# Shaping a nanobody against an NADH:ubiquinone oxidoreductase subunit domain

A tryptophan, the bulkiest of side chains, sits on a helix at the binding site, which also takes in neighbouring strands and a leucine-rich loop. The target is an NADH:ubiquinone oxidoreductase 30kDa subunit domain-containing protein from unclassified Verrucomicrobiota, and the binder is a nanobody. All structures and binding effects described here are predicted by computer, not measured at the bench.

Target sequence: MRPDRVVDDAELLDRNGFALDAVTGMDWIAENEMEVVYDYFHPADSCRVVVRTRVPRSKPEVPTISQVYPGANWHERETHEFFGIVFLGHPNLTPLLLPEDATYHPLRKDFVA

Starting nanobody: QVQLVESGGGLVRPGGSLRLSCAASGSISSFDAMGWYRQAPGKQRELVARIYKHGRTLYADSVKGRFTISRDNAKNAVYLQMNSLKPEDTAVYYCNALDYSPDGKLYWGQGTQVTVSS

The predicted pose of the binder on its target:
Amino acid sequence: MRPDRVVDDAELLDRNGFALDAVTGMDWIAENEMEVVYDYFHPADSCRVVVRTRVPRSKPEVPTISQVYPGANWHERETHEFFGIVFLGHPNLTPLLLPEDATYHPLRKDFVA
Amino acid sequence: QVQLVESGGGLVRPGGSLRLSCAASGSISSFDAMGWYRQAPGKQRELVARIYKHGRTLYADSVKGRFTISRDNAKNAVYLQMNSLKPEDTAVYYCNALDYSPDGKLYWGQGTQVTVSS
Repeated sequence: MRPDRVVDDAELLDRNGFALDAVTGMDWIAENEMEVVYDYFHPADSCRVVVRTRVPRSKPEVPTISQVYPGANWHERETHEFFGIVFLGHPNLTPLLLPEDATYHPLRKDFVA
Repeated sequence: QVQLVESGGGLVRPGGSLRLSCAASGSISSFDAMGWYRQAPGKQRELVARIYKHGRTLYADSVKGRFTISRDNAKNAVYLQMNSLKPEDTAVYYCNALDYSPDGKLYWGQGTQVTVSS
């Protein structure tokens, strides 16, 4: 999935009654890519849709979906915190769970504690 | 309003196991995510494991395959099963919970000490 399509996908799923379950990341270090995984579900029938997008690890940027799904705000902050993925247009990507001045991302494959 | 209380920490030899529990004063089914962090003296706080409302999990690479996070909504608790413990797992382990509502609610436990030593 192209990163510039994630907002269009979110808008389509929102119009069709899907709720956002999670925004998570994955570090494909061997391929020099980061992945963002969007888990959607339809509450009435438990139907799930998974949207996946990959971006260069050196410039790991995707548009925020927080204007479509306000609940994505903290999901995206957390994913940024864990992986260093930047959500373009997000109002506040400061650390949520790590110390305020943290510059490290503990779910990267090359992270050393 | 919500209090998180960790238990199950202690002293254990390398290769041993411990099960940490995080009991909540309110229903955990309302939280979008819960997790375990740890911090050893002189080290940065690091994520250990995360569990989301509908069951998706994430683990730090250093614990993957050895630790398992789970939640039991009926018992109002989150667990961390820690197997094959190593001295480098020595830390204070903290539970947290958060609600992704517009106001956002984030709660931390007080921590439980885990010491892995001969």

Numbering runs sequentially along each chain, without an antibody scheme. Mutations are always in the binder, and each mutant is made from and compared with the incumbent, the best design so far.

At the outset, the binder's CDR2 faces the target's strands around D21, and its CDR3 lies against the target's W74, H75 and L97. Framework residues cover the target's F82 and the loop from L97 to F111.

## CDR2 at the strands, CDR3 at the helix and loop

Gain, loss or no change from H54Y?

A predicted gain. In CDR2, histidine packs against the target's D21 and F41 and hydrogen-bonds to D21. Tyrosine keeps that packing, reaches A19, and bonds through the backbone to D21 and R48. The larger ring probably covers this partly nonpolar patch better. H54Y is carried forward.

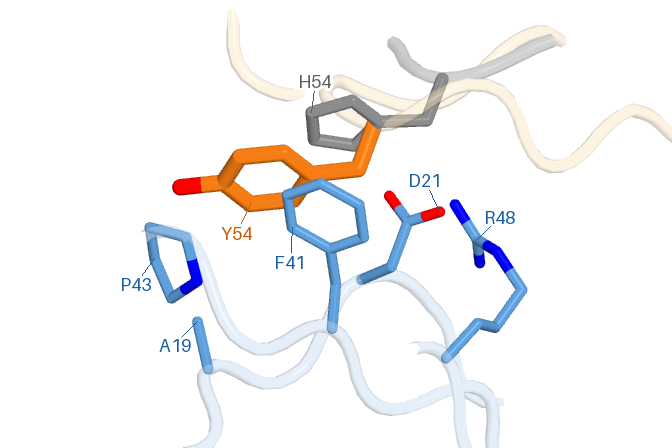
H54Y beside the target's A19, D21, F41 and R48, with the old side chain gray, the new one orange and target residues blue. In every panel, a dashed line is a polar contact in that particular model; some don't hold up in repeat predictions, and the text doesn't count them.

I'm worried N96R might wreck binding. Should I be?

Yes, binding is predicted to worsen sharply. The CDR3 asparagine only grazes the target's L97, and with arginine no reliable bound arrangement emerges. A long, charged side chain may be hard to fit beside that leucine, though there are no new contacts to confirm it.

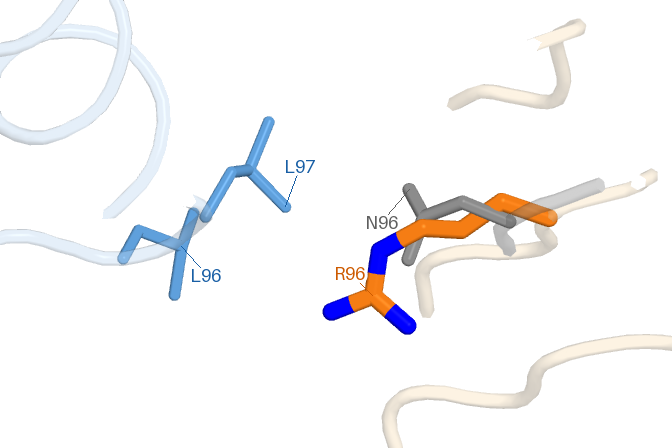
N96R near the target's L96 and L97.

Should R56T go into the affinity-maturation round?

Yes, it is predicted to boost binding. The CDR2 arginine makes a salt bridge with the target's D39 and a hydrogen bond to T24. Threonine gives up both, keeps the packing on A22 and D39 and the backbone bond to D21, and adds hydrogen bonds to D21 and R48. A short hydroxyl side chain seems to suit this spot better than a long cation. R56T joins the incumbent.

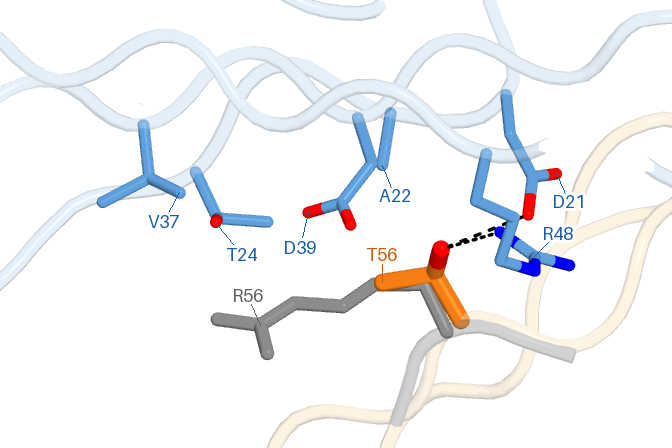
R56T among the target's D21, A22, T24, D39 and R48.

Does S101Y make the binder–target association less stable?

Yes, much less stable in the prediction. The CDR3 serine makes a backbone hydrogen bond to the target's W74, while the tyrosine mutant has no dependable pose. The ring might disturb the loop's shape, but the contacts leave the cause open.

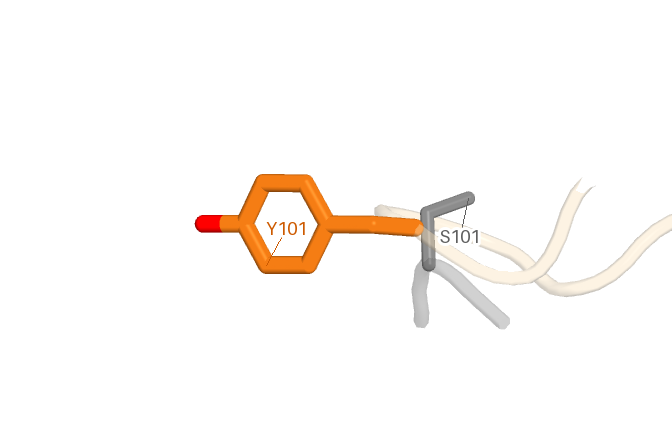
S101Y laid onto the earlier design's pose, with no target residue close enough to draw.

## Along CDR2

Gain, loss or no change from Y54R with T56R?

A predicted loss. R54 still packs on the target's D21 and F41, but loses A19 and the backbone bonds, and brings positive charge near R48. R56 recovers the D39 salt bridge, yet drops its bonds to D21 and R48 and approaches the target's R52. Like-charge repulsion may contribute, but this mutant cannot apportion the loss.

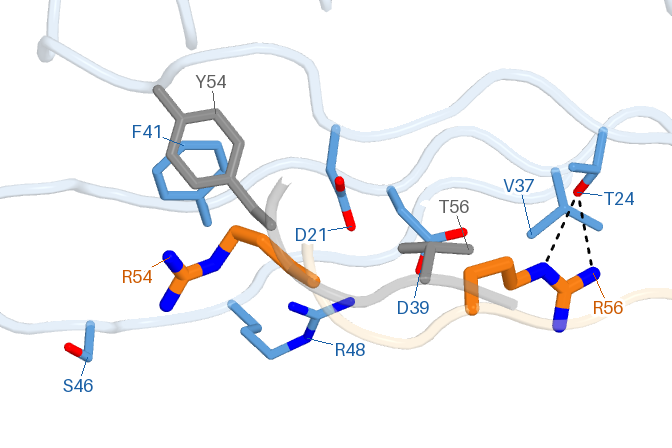
Y54R and T56R with the target's D21, T24, D39, F41 and R48.

I'm worried Y59N might wreck binding. Should I be?

No, predicted binding is about the same. This CDR2 tyrosine just brushes the target's L107, and asparagine makes no lasting contact, so there is probably little to lose. The incumbent stays.

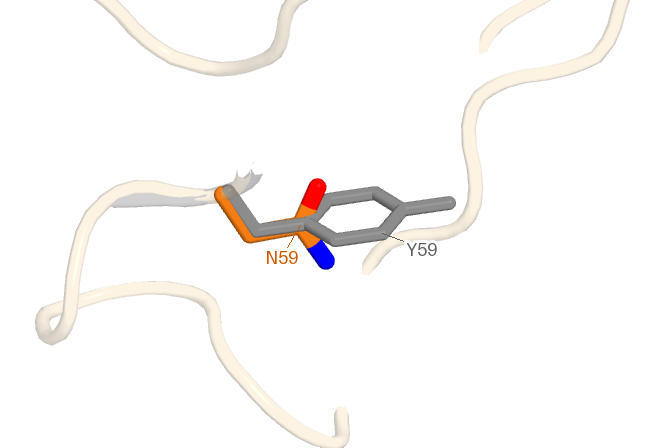
Y59N, with no target residue near enough to draw.

Should Y52M with T56S go into the affinity-maturation round?

No, the pair is expected to undermine binding. The binder's Y52 spans the target's strand and helix, packing on D21, A22, T24 and H75 and hydrogen-bonding to E78. Methionine keeps only D21. Serine at 56 retains threonine's hydrogen bonds and adds one to D39, but loses the packing on A22 and D39. Either reduction in packing could matter.

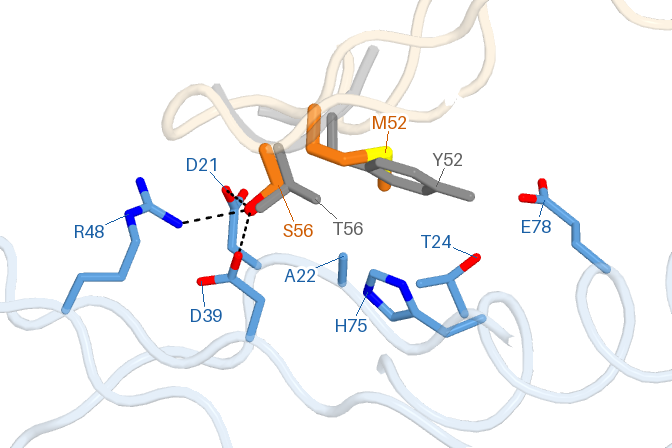
Y52M and T56S with the target's D21, A22, T24, D39, H75 and E78.

Does Y54R on its own make the association less stable?

Yes, computed stability falls steeply. Arginine holds on to the target's D21 and F41 but loses A19 and R48, and the binder's Y52, K53 and G55 all lose contacts with D21. The tyrosine apparently helps seat the whole CDR2 turn. Why the loss is milder when T56R is also present is unclear.

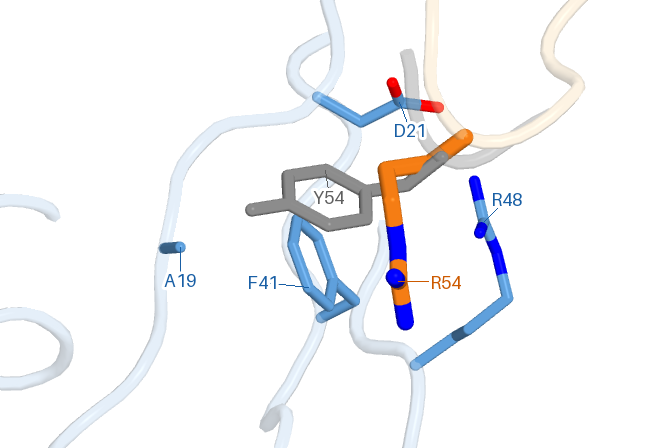
Y54R beside the target's A19, D21, F41 and R48.

## The two loops around W74 and D21

Gain, loss or no change from Y100R?

No real change is predicted. The CDR3 tyrosine packs on the target's W74 and H75 and hydrogen-bonds to H75 and E78, whereas arginine finds no stable partner. The binder's D32, A33 and Y52 now pack on W74, which may compensate. The incumbent keeps Y100.

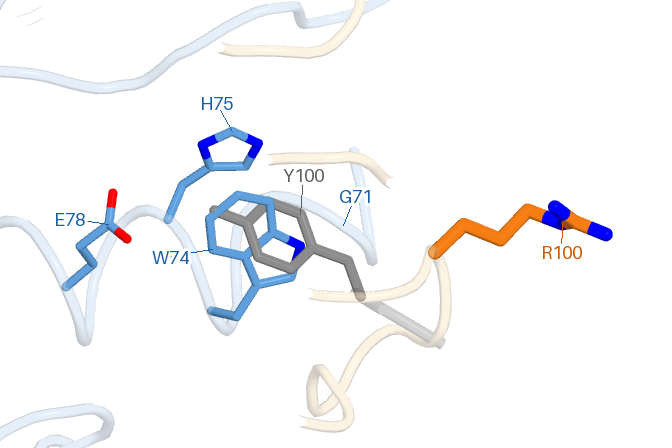
Y100R near the target's W74, H75 and E78.

I'm worried Y59E might wreck binding. Should I be?

No, the prediction leaves binding essentially alone. Like asparagine, glutamate gives up the faint touch on the target's L107 and makes no steady contact. Even a negative charge seems acceptable at this fringe position, but it is not adopted.

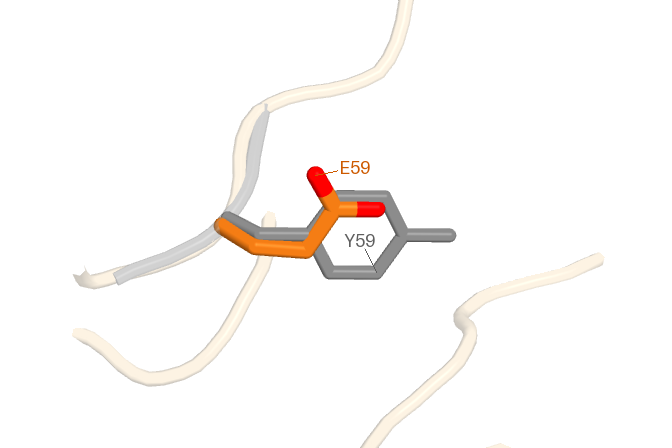
Y59E, with no target residue within drawing range.

Should Y54D go into the affinity-maturation round?

No, it is predicted to undermine binding severely. Tyrosine covers the target's A19, D21 and F41, while the aspartate mutant yields no trustworthy pose. Losing the ring and placing an acid beside D21 are both plausible causes. Neither charge tried here substitutes for tyrosine.

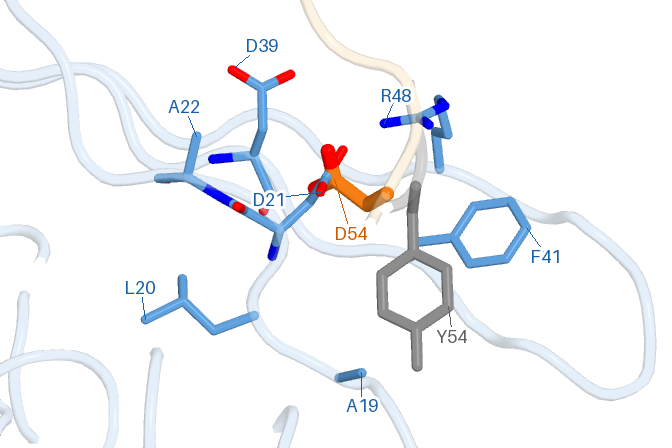
Y54D laid onto the earlier design's pose, near the target's A19, D21, F41 and R48.

Do L98A and P102G together make the association less stable?

No, it is predicted to become more stable. In CDR3, alanine gives up the leucine's packing on the target's W74, while glycine turns proline's glancing touch into a backbone hydrogen bond to W74. The binder's R50 and Y52 gain packing on E78, and Y100 reaches the target's L96 but loses its bond to H75. A less bulky, more flexible loop may settle better, though neither mutation can be credited alone. Both enter the incumbent.

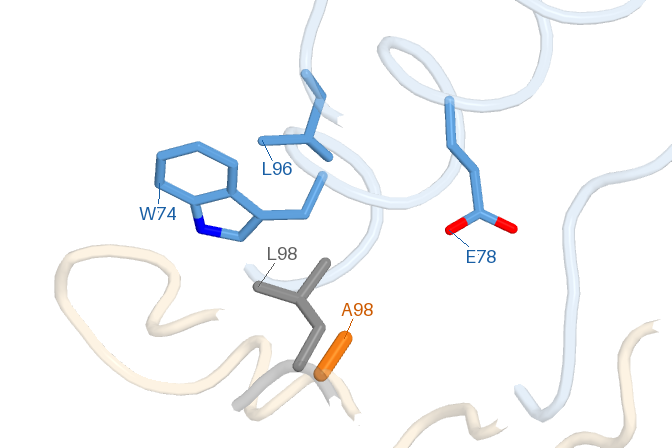
L98A with the target's W74, E78 and L96.

Gain, loss or no change from T56V?

A large predicted loss. Valine matches threonine's shape but has no hydroxyl. The bonds to the target's D21 and R48 vanish, and the pose shifts so that V56 lies against L12, L13, N16 and F18. This suggests that hydrogen bonding at 56 helps hold CDR2 in register.

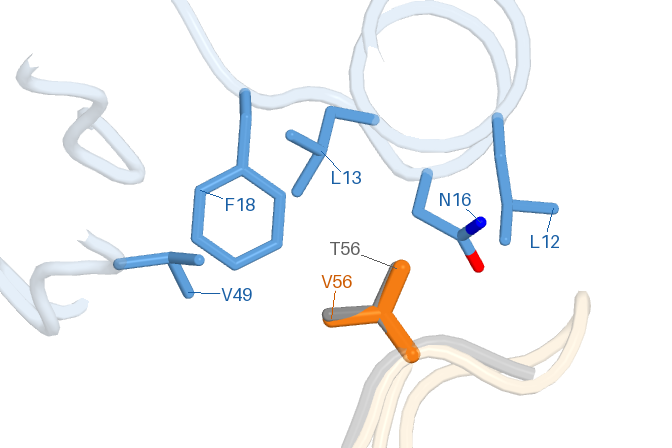
T56V, with the old binder laid onto the new pose, near the target's L12, L13, N16 and F18.

## The helix face and its borders

I'm worried Y52F with N96L might wreck binding. Should I be?

Yes, to a degree: binding is predicted to worsen. Phenylalanine keeps most of tyrosine's packing but loses the target's E78, hydrogen bond included. Leucine at 96 loses asparagine's faint contact with the target's L97, and several framework contacts go too. The missing hydroxyl is a reasonable suspect, but it is not tested alone.

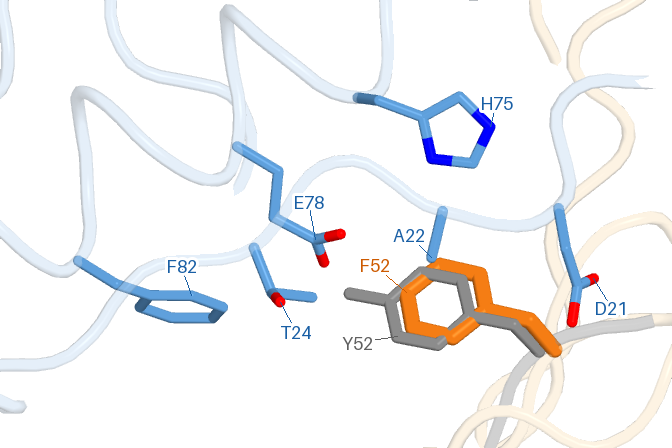
Y52F among the target's D21, A22, T24, H75 and E78.

Should L58S with Y100H go into the affinity-maturation round?

No, predicted binding drops heavily. The CDR2 leucine packs on the target's T24, F82 and L107, whereas serine hardly reaches T24. Histidine at 100 keeps W74 but loses the target's H75, E78 and L96. The earlier tolerance of Y100R casts suspicion on L58S, although CDR3 has since changed and the two effects are not separated.

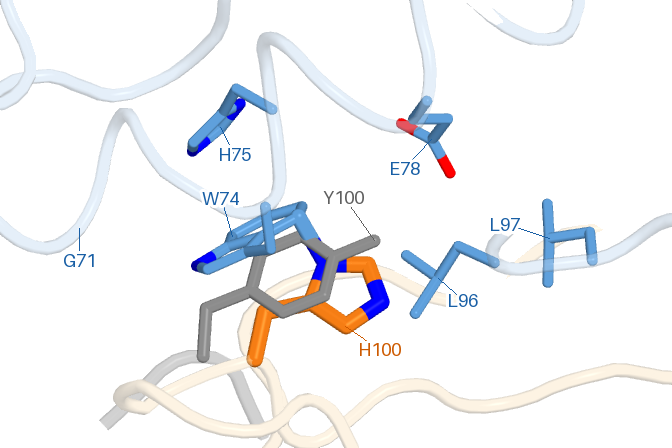
Y100H with the target's W74, H75, E78 and L96.

Do G55R and Y59Q together make the association less stable?

No, modelled stability is about the same. Arginine replaces glycine's backbone bond to the target's D21 with a marginal contact, and glutamine skims L107 much as tyrosine does. Neither side chain seems to engage the target much, and the incumbent stands.

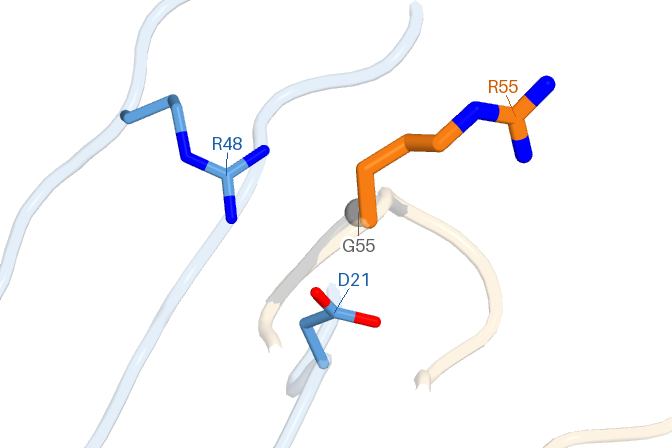
G55R near the target's D21 and R48.

Gain, loss or no change from L58W?

A large loss is predicted. Tryptophan keeps leucine's contacts with the target's T24 and L107 but loses F82, and the framework's K43 and R45 lose contacts with the target's loop. The ring is probably too big for this hydrophobic niche and may nudge the binder out of place.

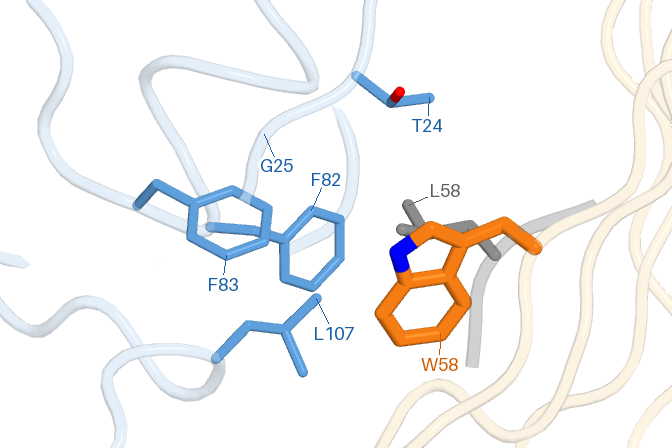
L58W among the target's T24, F82, F83 and L107.

I'm worried L106I might wreck binding. Should I be?

No, binding is expected to stay much as it is. Both isomers pack from CDR3 onto the target's L96 and L97, so this patch seems indifferent to their branching. The incumbent keeps leucine.

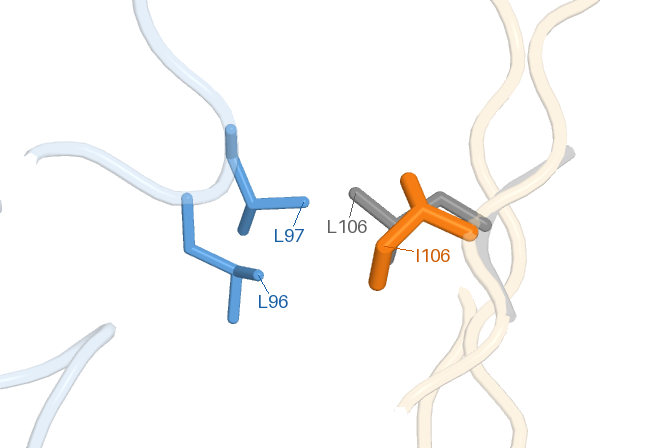
L106I against the target's L96 and L97.

Should G55E go into the affinity-maturation round?

It is optional, as predicted binding is about unchanged. Like arginine, glutamate loses the backbone bond to the target's D21 and makes only slight contact with it. Tolerance of both charges suggests a side chain facing solvent. Glycine stays.

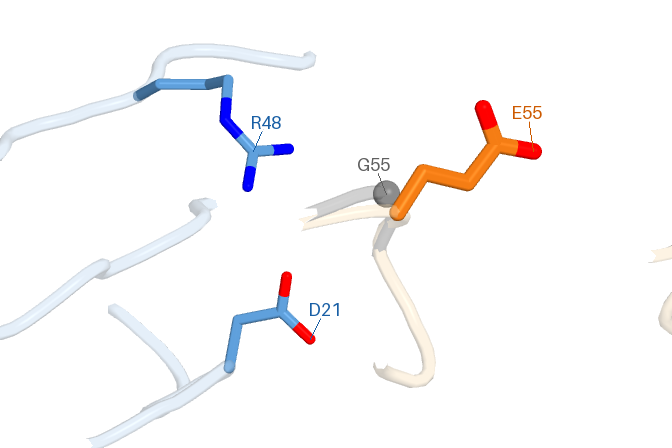
G55E near the target's D21 and R48.

## The whole interface

The best design carries H54Y, R56T, L98A and P102G. It is predicted to bind far better than the starting nanobody, and its modelled interface is confident.

Final nanobody: QVQLVESGGGLVRPGGSLRLSCAASGSISSFDAMGWYRQAPGKQRELVARIYKYGTTLYADSVKGRFTISRDNAKNAVYLQMNSLKPEDTAVYYCNAADYSGDGKLYWGQGTQVTVSS

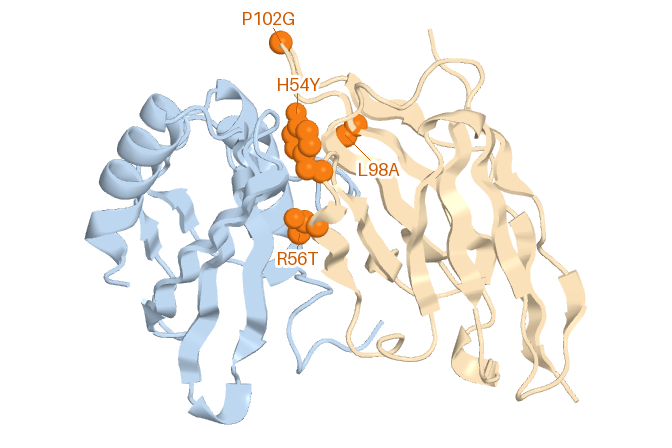
The final complex, with the target pale blue, the binder pale orange and side chains that differ from the start as orange spheres.

The predictions favor a CDR2 seated closely around the target's D21. That means tyrosine at 54 over A19 and F41, and a small hydrogen-bonding threonine at 56 toward D21 and R48. They favor a mid-sized hydrophobe, leucine, at 58 against T24, F82 and L107. Tyrosine at 52, linking the strand to E78, also looks worth keeping, though it is only changed in pairs.

In CDR3, the predictions favor alanine at 98 together with glycine at 102 near the target's W74, and either leucine or isoleucine at 106. The binder's Y100 makes broad contact, yet arginine is tolerated there in an earlier incumbent, and positions 55 and 59 accept varied polar or charged side chains. The binder's R50, paired with the target's E78, and the framework's Y37, R45, L47 and W108 on the hydrophobic surface complete the main interface but are untested.

The predictions argue against arginine or aspartate at 54, valine at 56, tryptophan at 58, arginine at 96 and tyrosine at 101.